User: The serine that carries an acyl carrier protein's phosphopantetheine arm lies in this binding site. The target is the Act minimal PKS acyl carrier protein from Streptomyces.

Target sequence: MAEFGQAELEEIMRQSMGEDEPVDLSAQDTRTFEELGYDSLAVLEVVNRIARTYEVQLPEEELAEVKTPIGLLAFVKERLRAAA

Starting minibinder: SDDDDDDDERIIFFFFAFLYRVLLFVERAAARGDDDDAALAEILAEAAVRRFREIRRELKSDKALEILRRYRRRYSDEASPGRKLIERLIRAAQ

Here is the predicted structure of the unmutated complex.
């Protein structure tokens, strides 16, 4: 059972940084990945793990415009909904 | 002109998207031990070094180098092929 939501994104983000530091996003969080300490490689690790786990295509050209975790959450949810 | 930093960020993002795929491949190639995969891994590593040098000359910016140095710290295993490629890129900037 591979459902994707905010809790799943938070866990993937925590694992990507390799720390025990919790990731706690509000539903309206405006912080960017950069503000949360995620560089481009860390974001791409998160994205790759999502794409593999949920078997969803996440085009890089659209991802280049996604700057926030909440934005990524919405982007992935829409792609999963469209694939269903 | 006032969007030059946004263009730089896109170039850097796409470089790291490419590099991330190379990192995944070199790790997989090392795990499998296949000579053809090892040869392709070296070709891809050379391409990554070439592209890194190009964007550094074009952007005249250390931002990509700083990202590599930060990411290197997250690799505890100095023997990993991914860590070695990141080190190779950092050396190419010197």
């Amino acid at each position: 059972m591979a459902e994707f939501g905010q809790a799943e994104l938070e866990e993937i983000m925590r694992q990507s940084m390799g720390e025990d530091e919790p990731v706690d996003l509000s539903a309206q969080d405006t912080r960017t990945f950069e503000e949360l300490g995620y560089d481009s490689l860390a974001v791409l690790e998160v994205v790759n793990r999502i794409a593999r786990t949920y078997e969803v295509q996440l085009p890089e050209e659209e991802l280049a415009e996604v700057k926030t975790p909440i934005g990524l959450l919405a982007f992935v949810k829409e792609r999963l909904r469209a694939a269903a | 002109s006032d969007d030059d930093d946004d263009d730089d960020e896109r170039i850097i993002f796409f470089f790291f998207a490419f590099l991330y795929r190379v990192l995944l491949f070199v790790e997989r190639a090392a795990a499998r031990g296949d000579d053809d995969d090892a040869a392709l891994a070296e070709i891809l590593a050379e391409a990554a070094v070439r592209r890194f040098r190009e964007i550094r000359r074009e952007l005249k910016s250390d931002k990509a180098l700083e990202i590599l140095r930060r990411y290197r710290r997250r690799y505890s295993d100095e023997a990993s092929p991914g860590r070695k490629l990141i080190e190779r890129l950092i050396r190419a900037a010197q």

What should I know first?

Advisor: Every structure and effect on binding here comes from computation, not experiment. That serine is target Ser40, and the binder faces it with its first and third helices. Each step makes swaps in the binder and is compared with the running best, initially the starting design.

User: What do methionine in place of Phe13 and lysine in place of Arg70 do to affinity?

Advisor: Phe13 packs against target Leu44, Leu63 and Ala64, while Arg70 hydrogen-bonds to the backbone of target Gly37. Predicted affinity falls, and no reliable pose emerges. That greasy patch may prefer a broad ring, though either swap could be responsible.

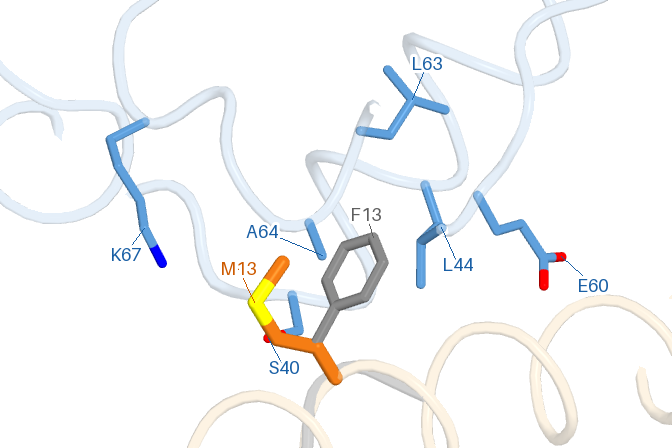
Methionine in place of Phe13, overlaid on the earlier pose near target Leu44, Leu63 and Ala64, with the old side chain gray, the new one orange and target residues blue. Each close-up shows one of several predicted models, with close polar atoms joined by dashes; some don't hold up in repeat predictions, and the text doesn't count them.

User: Evaluate tyrosine in place of Phe14, glutamine in place of Phe16, glycine in place of Ala17 and tryptophan in place of Tyr71: better, worse or equivalent?

Advisor: On the target, Phe14 touches Glu60, Glu61 and Ala64; Phe16, Ser40 and Leu41; Ala17, Leu44 and Glu60; and Tyr71, Leu41 and Glu45. The prediction is a worse binder, with uncertain placement. Glycine may loosen the helix, and glutamine suits a leucine neighbour poorly.

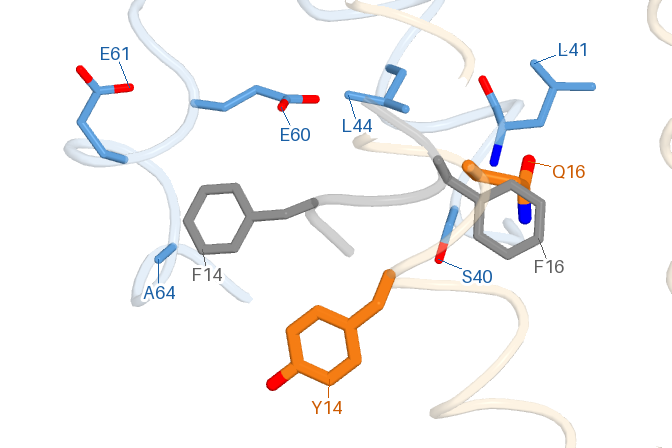
Glutamine in place of Phe16 and tyrosine in place of Phe14, near target Ser40, Leu41 and Glu60.

User: With arginine in place of Ala17, glutamate in place of Ile67, methionine in place of Arg70 and glutamate in place of Arg74, does binding drop?

Advisor: Besides the Ala17 and Arg70 contacts, Ile67 rests against target Asp39 and Arg74 forms a salt bridge with target Glu45. Yes, predicted binding drops, with no dependable pose. Both new glutamates would face acids, probably causing repulsion.

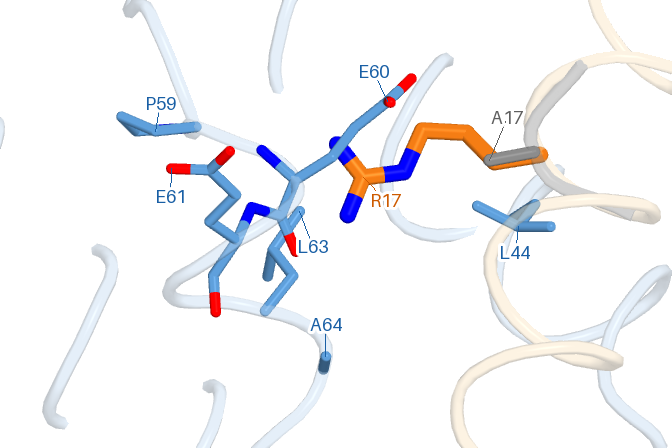
Arginine in place of Ala17, overlaid on the earlier pose near target Leu44 and Glu60.

User: What do tryptophan in place of Ala17 and asparagine in place of Tyr20 do?

Advisor: Ala17 sits against target Leu44, and Tyr20 spans target Leu41, Leu44, Glu45 and Asn48. They reduce predicted affinity and leave the pose unresolved. Tryptophan may not fit alanine's space.

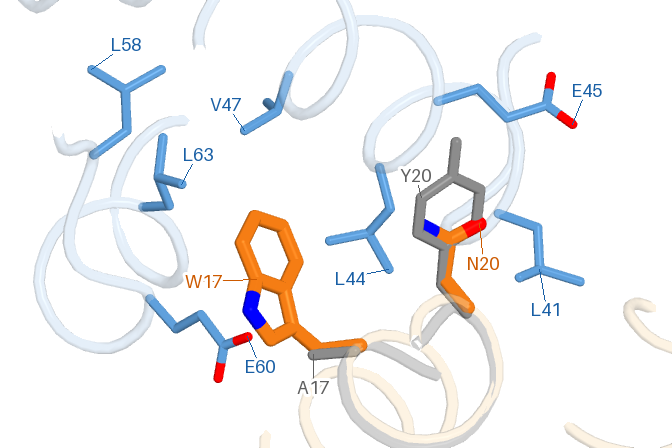
Asparagine in place of Tyr20 and tryptophan in place of Ala17, overlaid on the earlier pose near target Leu41 and Leu44.

User: How would you rate glutamine in place of Glu9, isoleucine in place of Phe13 and valine in place of Leu24?

Advisor: Glu9 pairs with target Lys67, Phe13 covers the greasy patch, and Leu24 grazes target Asn48. The modelled binder is worse and finds no clear position. Losing the ring or the charge pair could explain it.

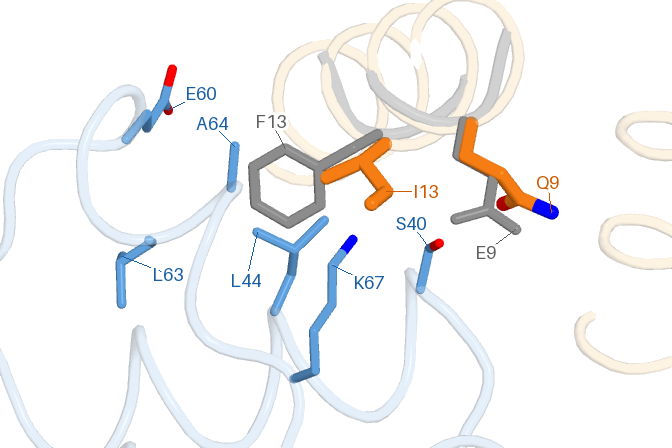
Isoleucine in place of Phe13 and glutamine in place of Glu9, overlaid on the earlier pose near target Leu63 and Lys67.

User: Does binding drop with arginine in place of Phe14 and alanine in place of Tyr20?

Advisor: Phe14 lies against target Glu60, Glu61 and Ala64, and Tyr20 across both target Leu41 and Leu44. Yes, it is predicted to drop, without a trustworthy pose. This version of the interface may not tolerate losing both rings together.

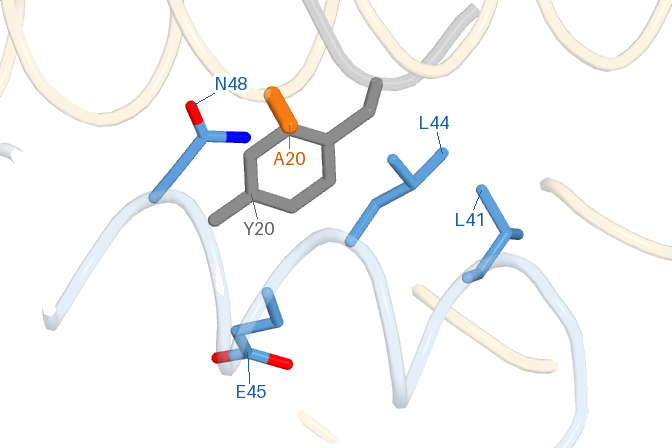
Alanine in place of Tyr20, near target Leu41, Leu44, Glu45 and Asn48.

User: What about aspartate in place of Phe16, leucine in place of Ala17, alanine in place of Arg21 and phenylalanine in place of Tyr71?

Advisor: Phe16 and Ala17 meet the target's leucines, Arg21 pairs with target Glu60, and Tyr71 hydrogen-bonds to target Glu45. Computed affinity declines, and placement is unreliable. The swaps remove the groups behind both polar links and put a charge beside target Leu41, all plausible costs.

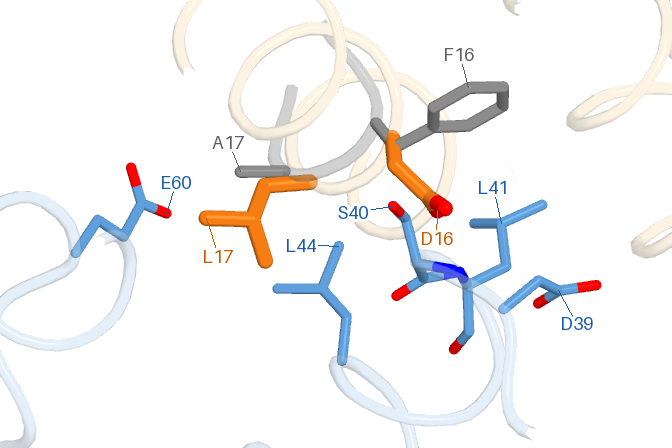
Aspartate in place of Phe16 and leucine in place of Ala17, overlaid on the earlier pose near target Leu41 and Leu44.

User: Evaluate tyrosine in place of Phe16, valine in place of Ile67 and tyrosine in place of Arg70.

Advisor: The old residues meet target Ser40 and Leu41, Asp39, and Gly37, respectively. A worse binder is predicted, with no settled pose. Even modest swaps may disturb the fit around the serine.

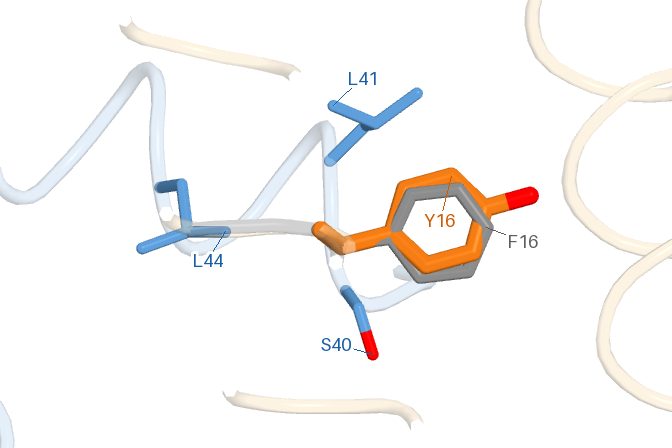
Tyrosine in place of Phe16, overlaid on the earlier pose near target Ser40 and Leu41.

User: Does binding fall with isoleucine in place of Ala17 and threonine in place of Arg70?

Advisor: Ala17 nestles against target Leu44 and Glu60, and Arg70 reaches target Gly37. Yes, it falls in the prediction, and the pose is doubtful. Isoleucine may crowd the interface, while threonine probably lacks arginine's reach.

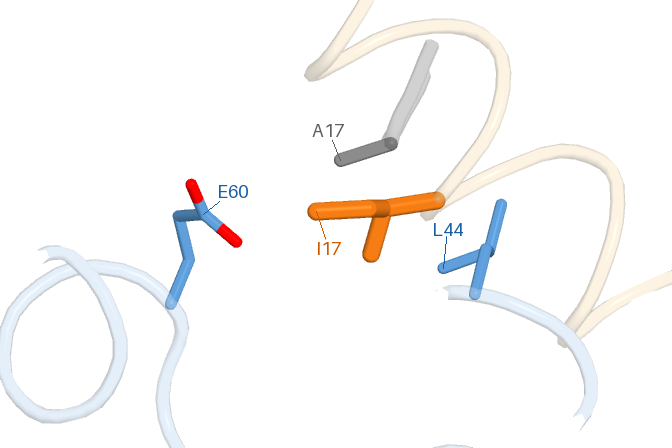
Isoleucine in place of Ala17, near target Leu44 and Glu60.

User: What do tryptophan in place of Ala17, lysine in place of Ile67 and valine in place of Arg70 do?

Advisor: These positions touch target Leu44 and Glu60, Asp39, and Gly37, respectively. Expected affinity decreases, with no convincing pose, even though lysine could complement the aspartate. Crowding at position 17 is again a suspect. The starting design remains the running best.

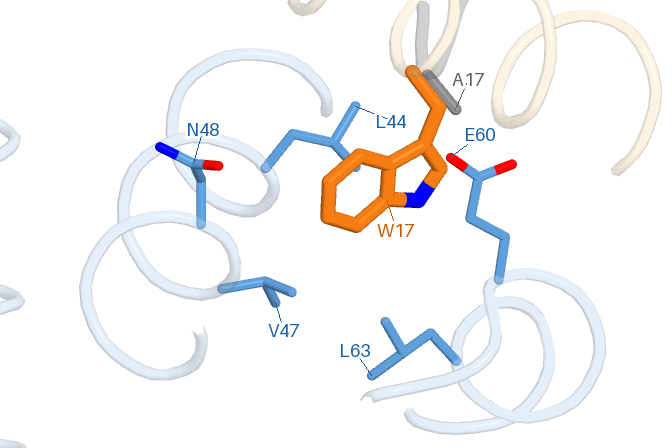
Tryptophan in place of Ala17, overlaid on the earlier pose near target Leu44, Glu60 and Leu63.

User: Better, worse or equivalent: tryptophan in place of Phe13 and glutamate in place of Arg50?

Advisor: Phe13 covers target Leu44, Leu63 and Ala64, while Arg50, in the second helix, makes no lasting contact. The predicted binder is better and becomes the running best. Trp13 keeps those contacts, adds target Val43 and hydrogen-bonds to the backbone of target Glu60. Glu50 stays clear, so the larger ring and its NH are the likelier cause, though untested alone.

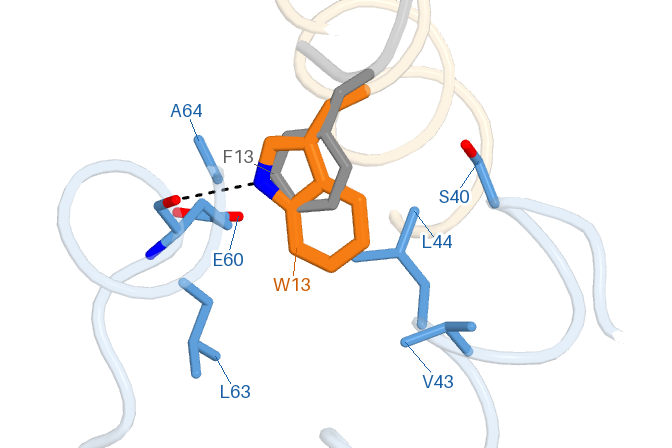
Tryptophan in place of Phe13, near target Val43, Leu44, Glu60 and Leu63.

User: Does binding drop with leucine in place of Phe16, glycine in place of Leu24 and lysine in place of Tyr75?

Advisor: Only Phe16 has steady contacts, with target Ser40 and Leu41. No, predicted binding climbs, and all three swaps carry forward. Leu16 keeps those contacts, Gly24 makes none, and Lys75 reaches from a loop to pair with target Glu45. Added positive charge plausibly suits this acidic surface.

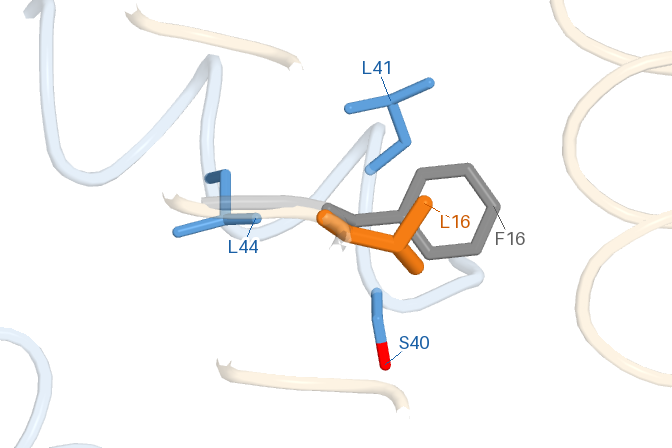
Leucine in place of Phe16, near target Ser40, Leu41 and Leu44.

User: How do valine in place of Ile67 and serine in place of Arg74 affect affinity?

Advisor: Ile67 now touches target Asp39 and Leu41, while Arg74 leans on target Met17 and pairs with target Asp39 and Glu45. Predicted affinity is reduced, so neither is kept. Val67 preserves its contacts and Tyr71 gains a hydrogen bond to target Glu45, but Ser74 loses touch. The missing salt bridges probably matter most.

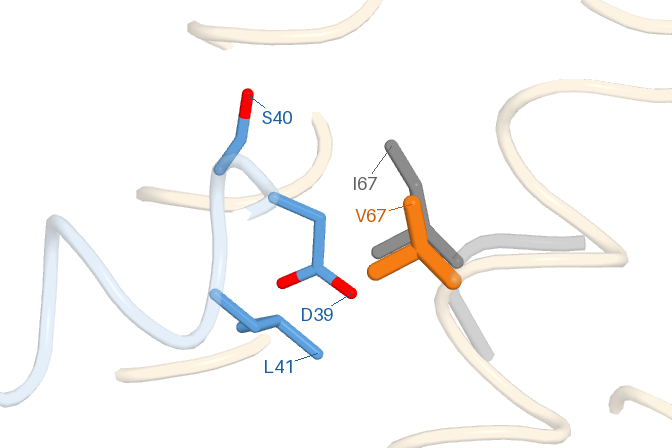
Valine in place of Ile67, near target Asp39 and Leu41.

User: Evaluate glutamate in place of Leu16, alanine in place of Tyr20, asparagine in place of Arg56 and phenylalanine in place of Lys75.

Advisor: Leu16 and Tyr20 share target Leu41, Lys75 pairs with target Glu45, and Arg56 has no steady partner. The modelled binder is far worse, lacks a credible pose and is discarded. Adding an acid while removing positive charges probably suits this target poorly.

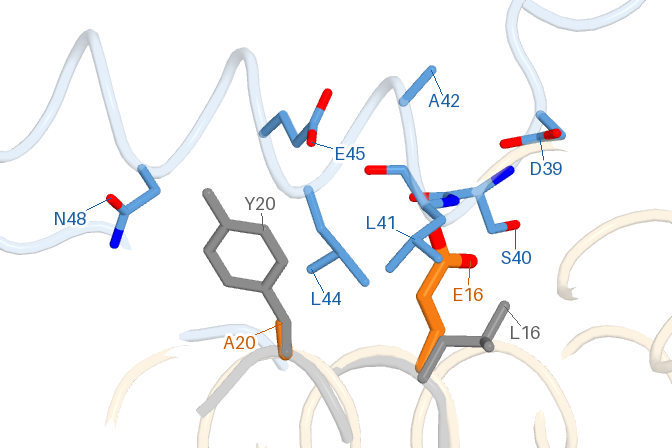
Alanine in place of Tyr20 and glutamate in place of Leu16, overlaid on the earlier pose near target Leu41 and Glu45.

User: Does binding drop with alanine in place of Tyr20 and glutamate in place of Arg28?

Advisor: Tyr20 touches target Leu41, Glu45 and Asn48, and Arg28 has no steady contact. No, computed binding rises, making this the running best. Ala20 meets target Leu44 and Glu45, its backbone bonding to target Asn48. Glu28 pairs with target Arg52 and Leu23 reaches target Leu41, although Arg10 loses target Glu65 and Arg74 loses target Asp39. Since Ala20 also appears in weaker predictions, its value seems to depend on the accompanying residues.

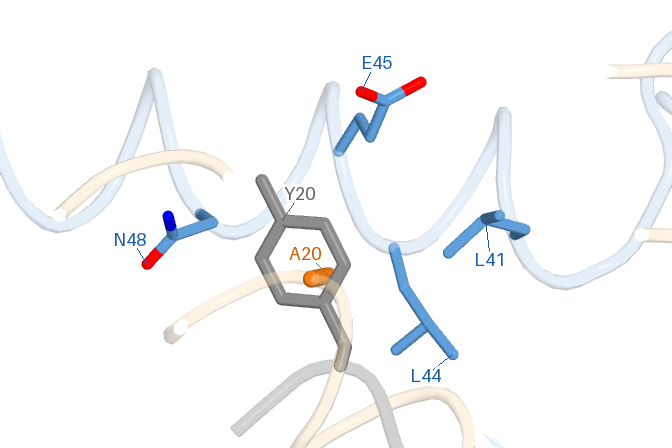
Alanine in place of Tyr20, near target Leu44, Glu45 and Asn48.

User: What do methionine in place of Leu16, tyrosine in place of Ala20, leucine in place of Arg21 and leucine in place of Gly24 do?

Advisor: Leu16 skims target Ser40, Leu41 and Leu44, Ala20 holds the contacts just described, Arg21 pairs with target Glu60, and Gly24 grazes target Arg52. Predicted affinity is about unchanged, so the running best stays. Met16 and Tyr20 pack against target Leu41, but Leu21 loses the salt bridge and Leu24 adds little. Gains and losses may cancel.

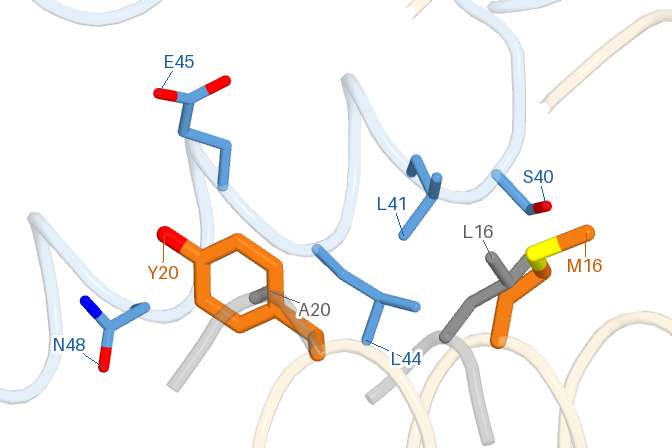
Tyrosine in place of Ala20 and methionine in place of Leu16, near target Leu41 and Leu44.

User: How do glutamate in place of Leu16 and asparagine in place of Glu28 rate?

Advisor: Leu16 lightly touches the serine and neighbouring leucines, and Glu28 pairs with target Arg52. The predicted binder is far worse and is set aside. Glu16 makes only glancing contact, Asn28 touches the arginine without a salt bridge, and Trp13 loses target Leu63, Ala64 and its hydrogen bond. The changed charges may shift the whole helix.

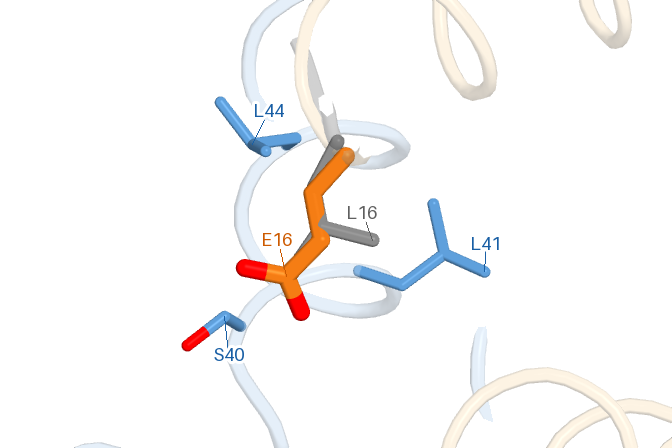
Glutamate in place of Leu16, near target Ser40, Leu41 and Leu44.

User: Does binding drop with arginine in place of Phe14, alanine in place of Leu16, methionine in place of Ile55 and proline in place of Glu78?

Advisor: Phe14 touches target Glu60 and Glu61, Leu16 skims the serine region, and the others have no steady contact. No, it climbs in the prediction, and all four carry forward. Ala16 packs against target Ser40 and Leu41, Trp13 adds packing with target Val43 and Glu60, and Lys75 bonds to the backbone of target Gln15. The other new residues make no lasting contact. Alanine may allow closer seating, but no swap is isolated.

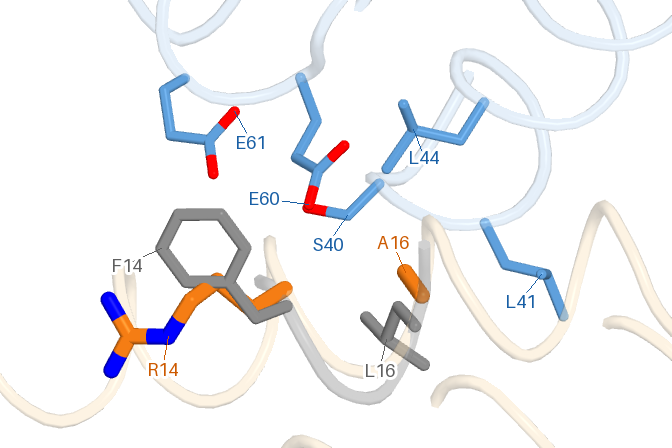
Alanine in place of Leu16 and arginine in place of Phe14, near target Ser40, Leu41 and Glu60.

User: What do tyrosine in place of Arg70 and tyrosine in place of Lys75 do?

Advisor: Arg70 brushes target Asp39, and Lys75 hydrogen-bonds to the backbone of target Gln15 and Ser16. Predicted affinity falls sharply, with no reliable pose, so neither is kept. Rings probably cannot replace flexible positive side chains beside these acids and carbonyls.

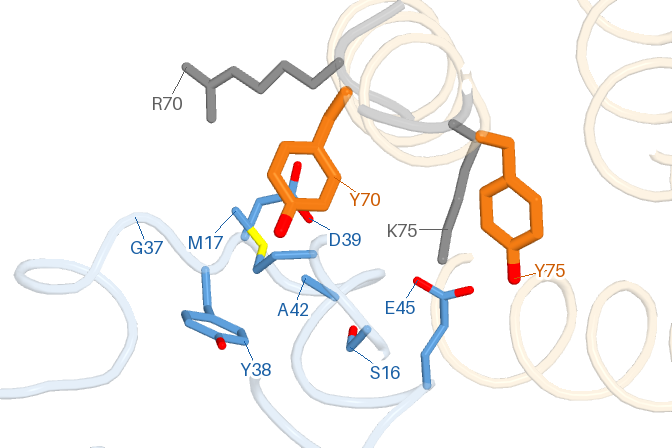
Tyrosine in place of Arg70 and of Lys75, overlaid on the earlier pose near target Ser16, Asp39 and Glu45.

User: Which design is best overall?

Advisor: The one from the step introducing Ala16. It is predicted to bind far better than the start, with a confidently modelled interface.

Final sequence: SDDDDDDDERIIWRFAAFLARVLGFVEEAAARGDDDDAALAEILAEAAVERFREMRRELKSDKALEILRRYRRRKSDPASPGRKLIERLIRAAQ

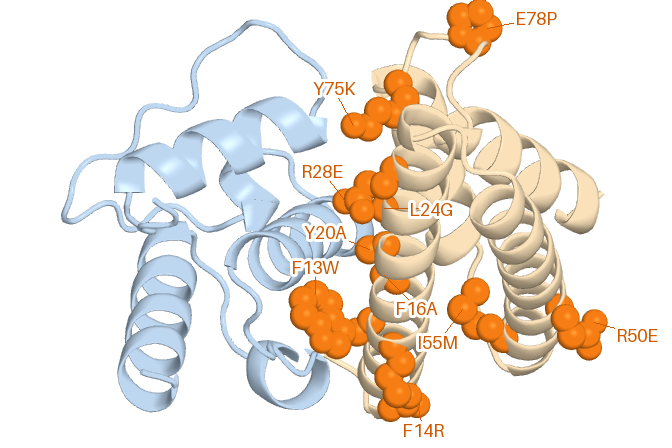
The final complex, with the target pale blue, the binder pale orange and side chains differing from the start as orange spheres.

User: What does this target want from a binder?

Advisor: The predictions favor tryptophan at binder position 13, covering target Val43, Leu44, Leu63 and Ala64 and bonding to the Glu60 backbone. They favor alanine at 17 and a nonpolar residue at 16, with alanine or tyrosine at 20 depending on context. Binder Leu19, Leu23, Ile67 and Tyr71 surround target Leu41.

Around that core, they favor complementary charges: binder Arg21 with target Glu60, Glu28 with target Arg52, Arg74 with target Glu45, and Lys75 with the backbone of target Gln15 and Ser16.

They disfavor acids at 16, bulk or glycine at 17, nonaromatic residues at 13, and replacing Arg70, Arg74 or Lys75. Because swaps always come in groups, each preference is an inference.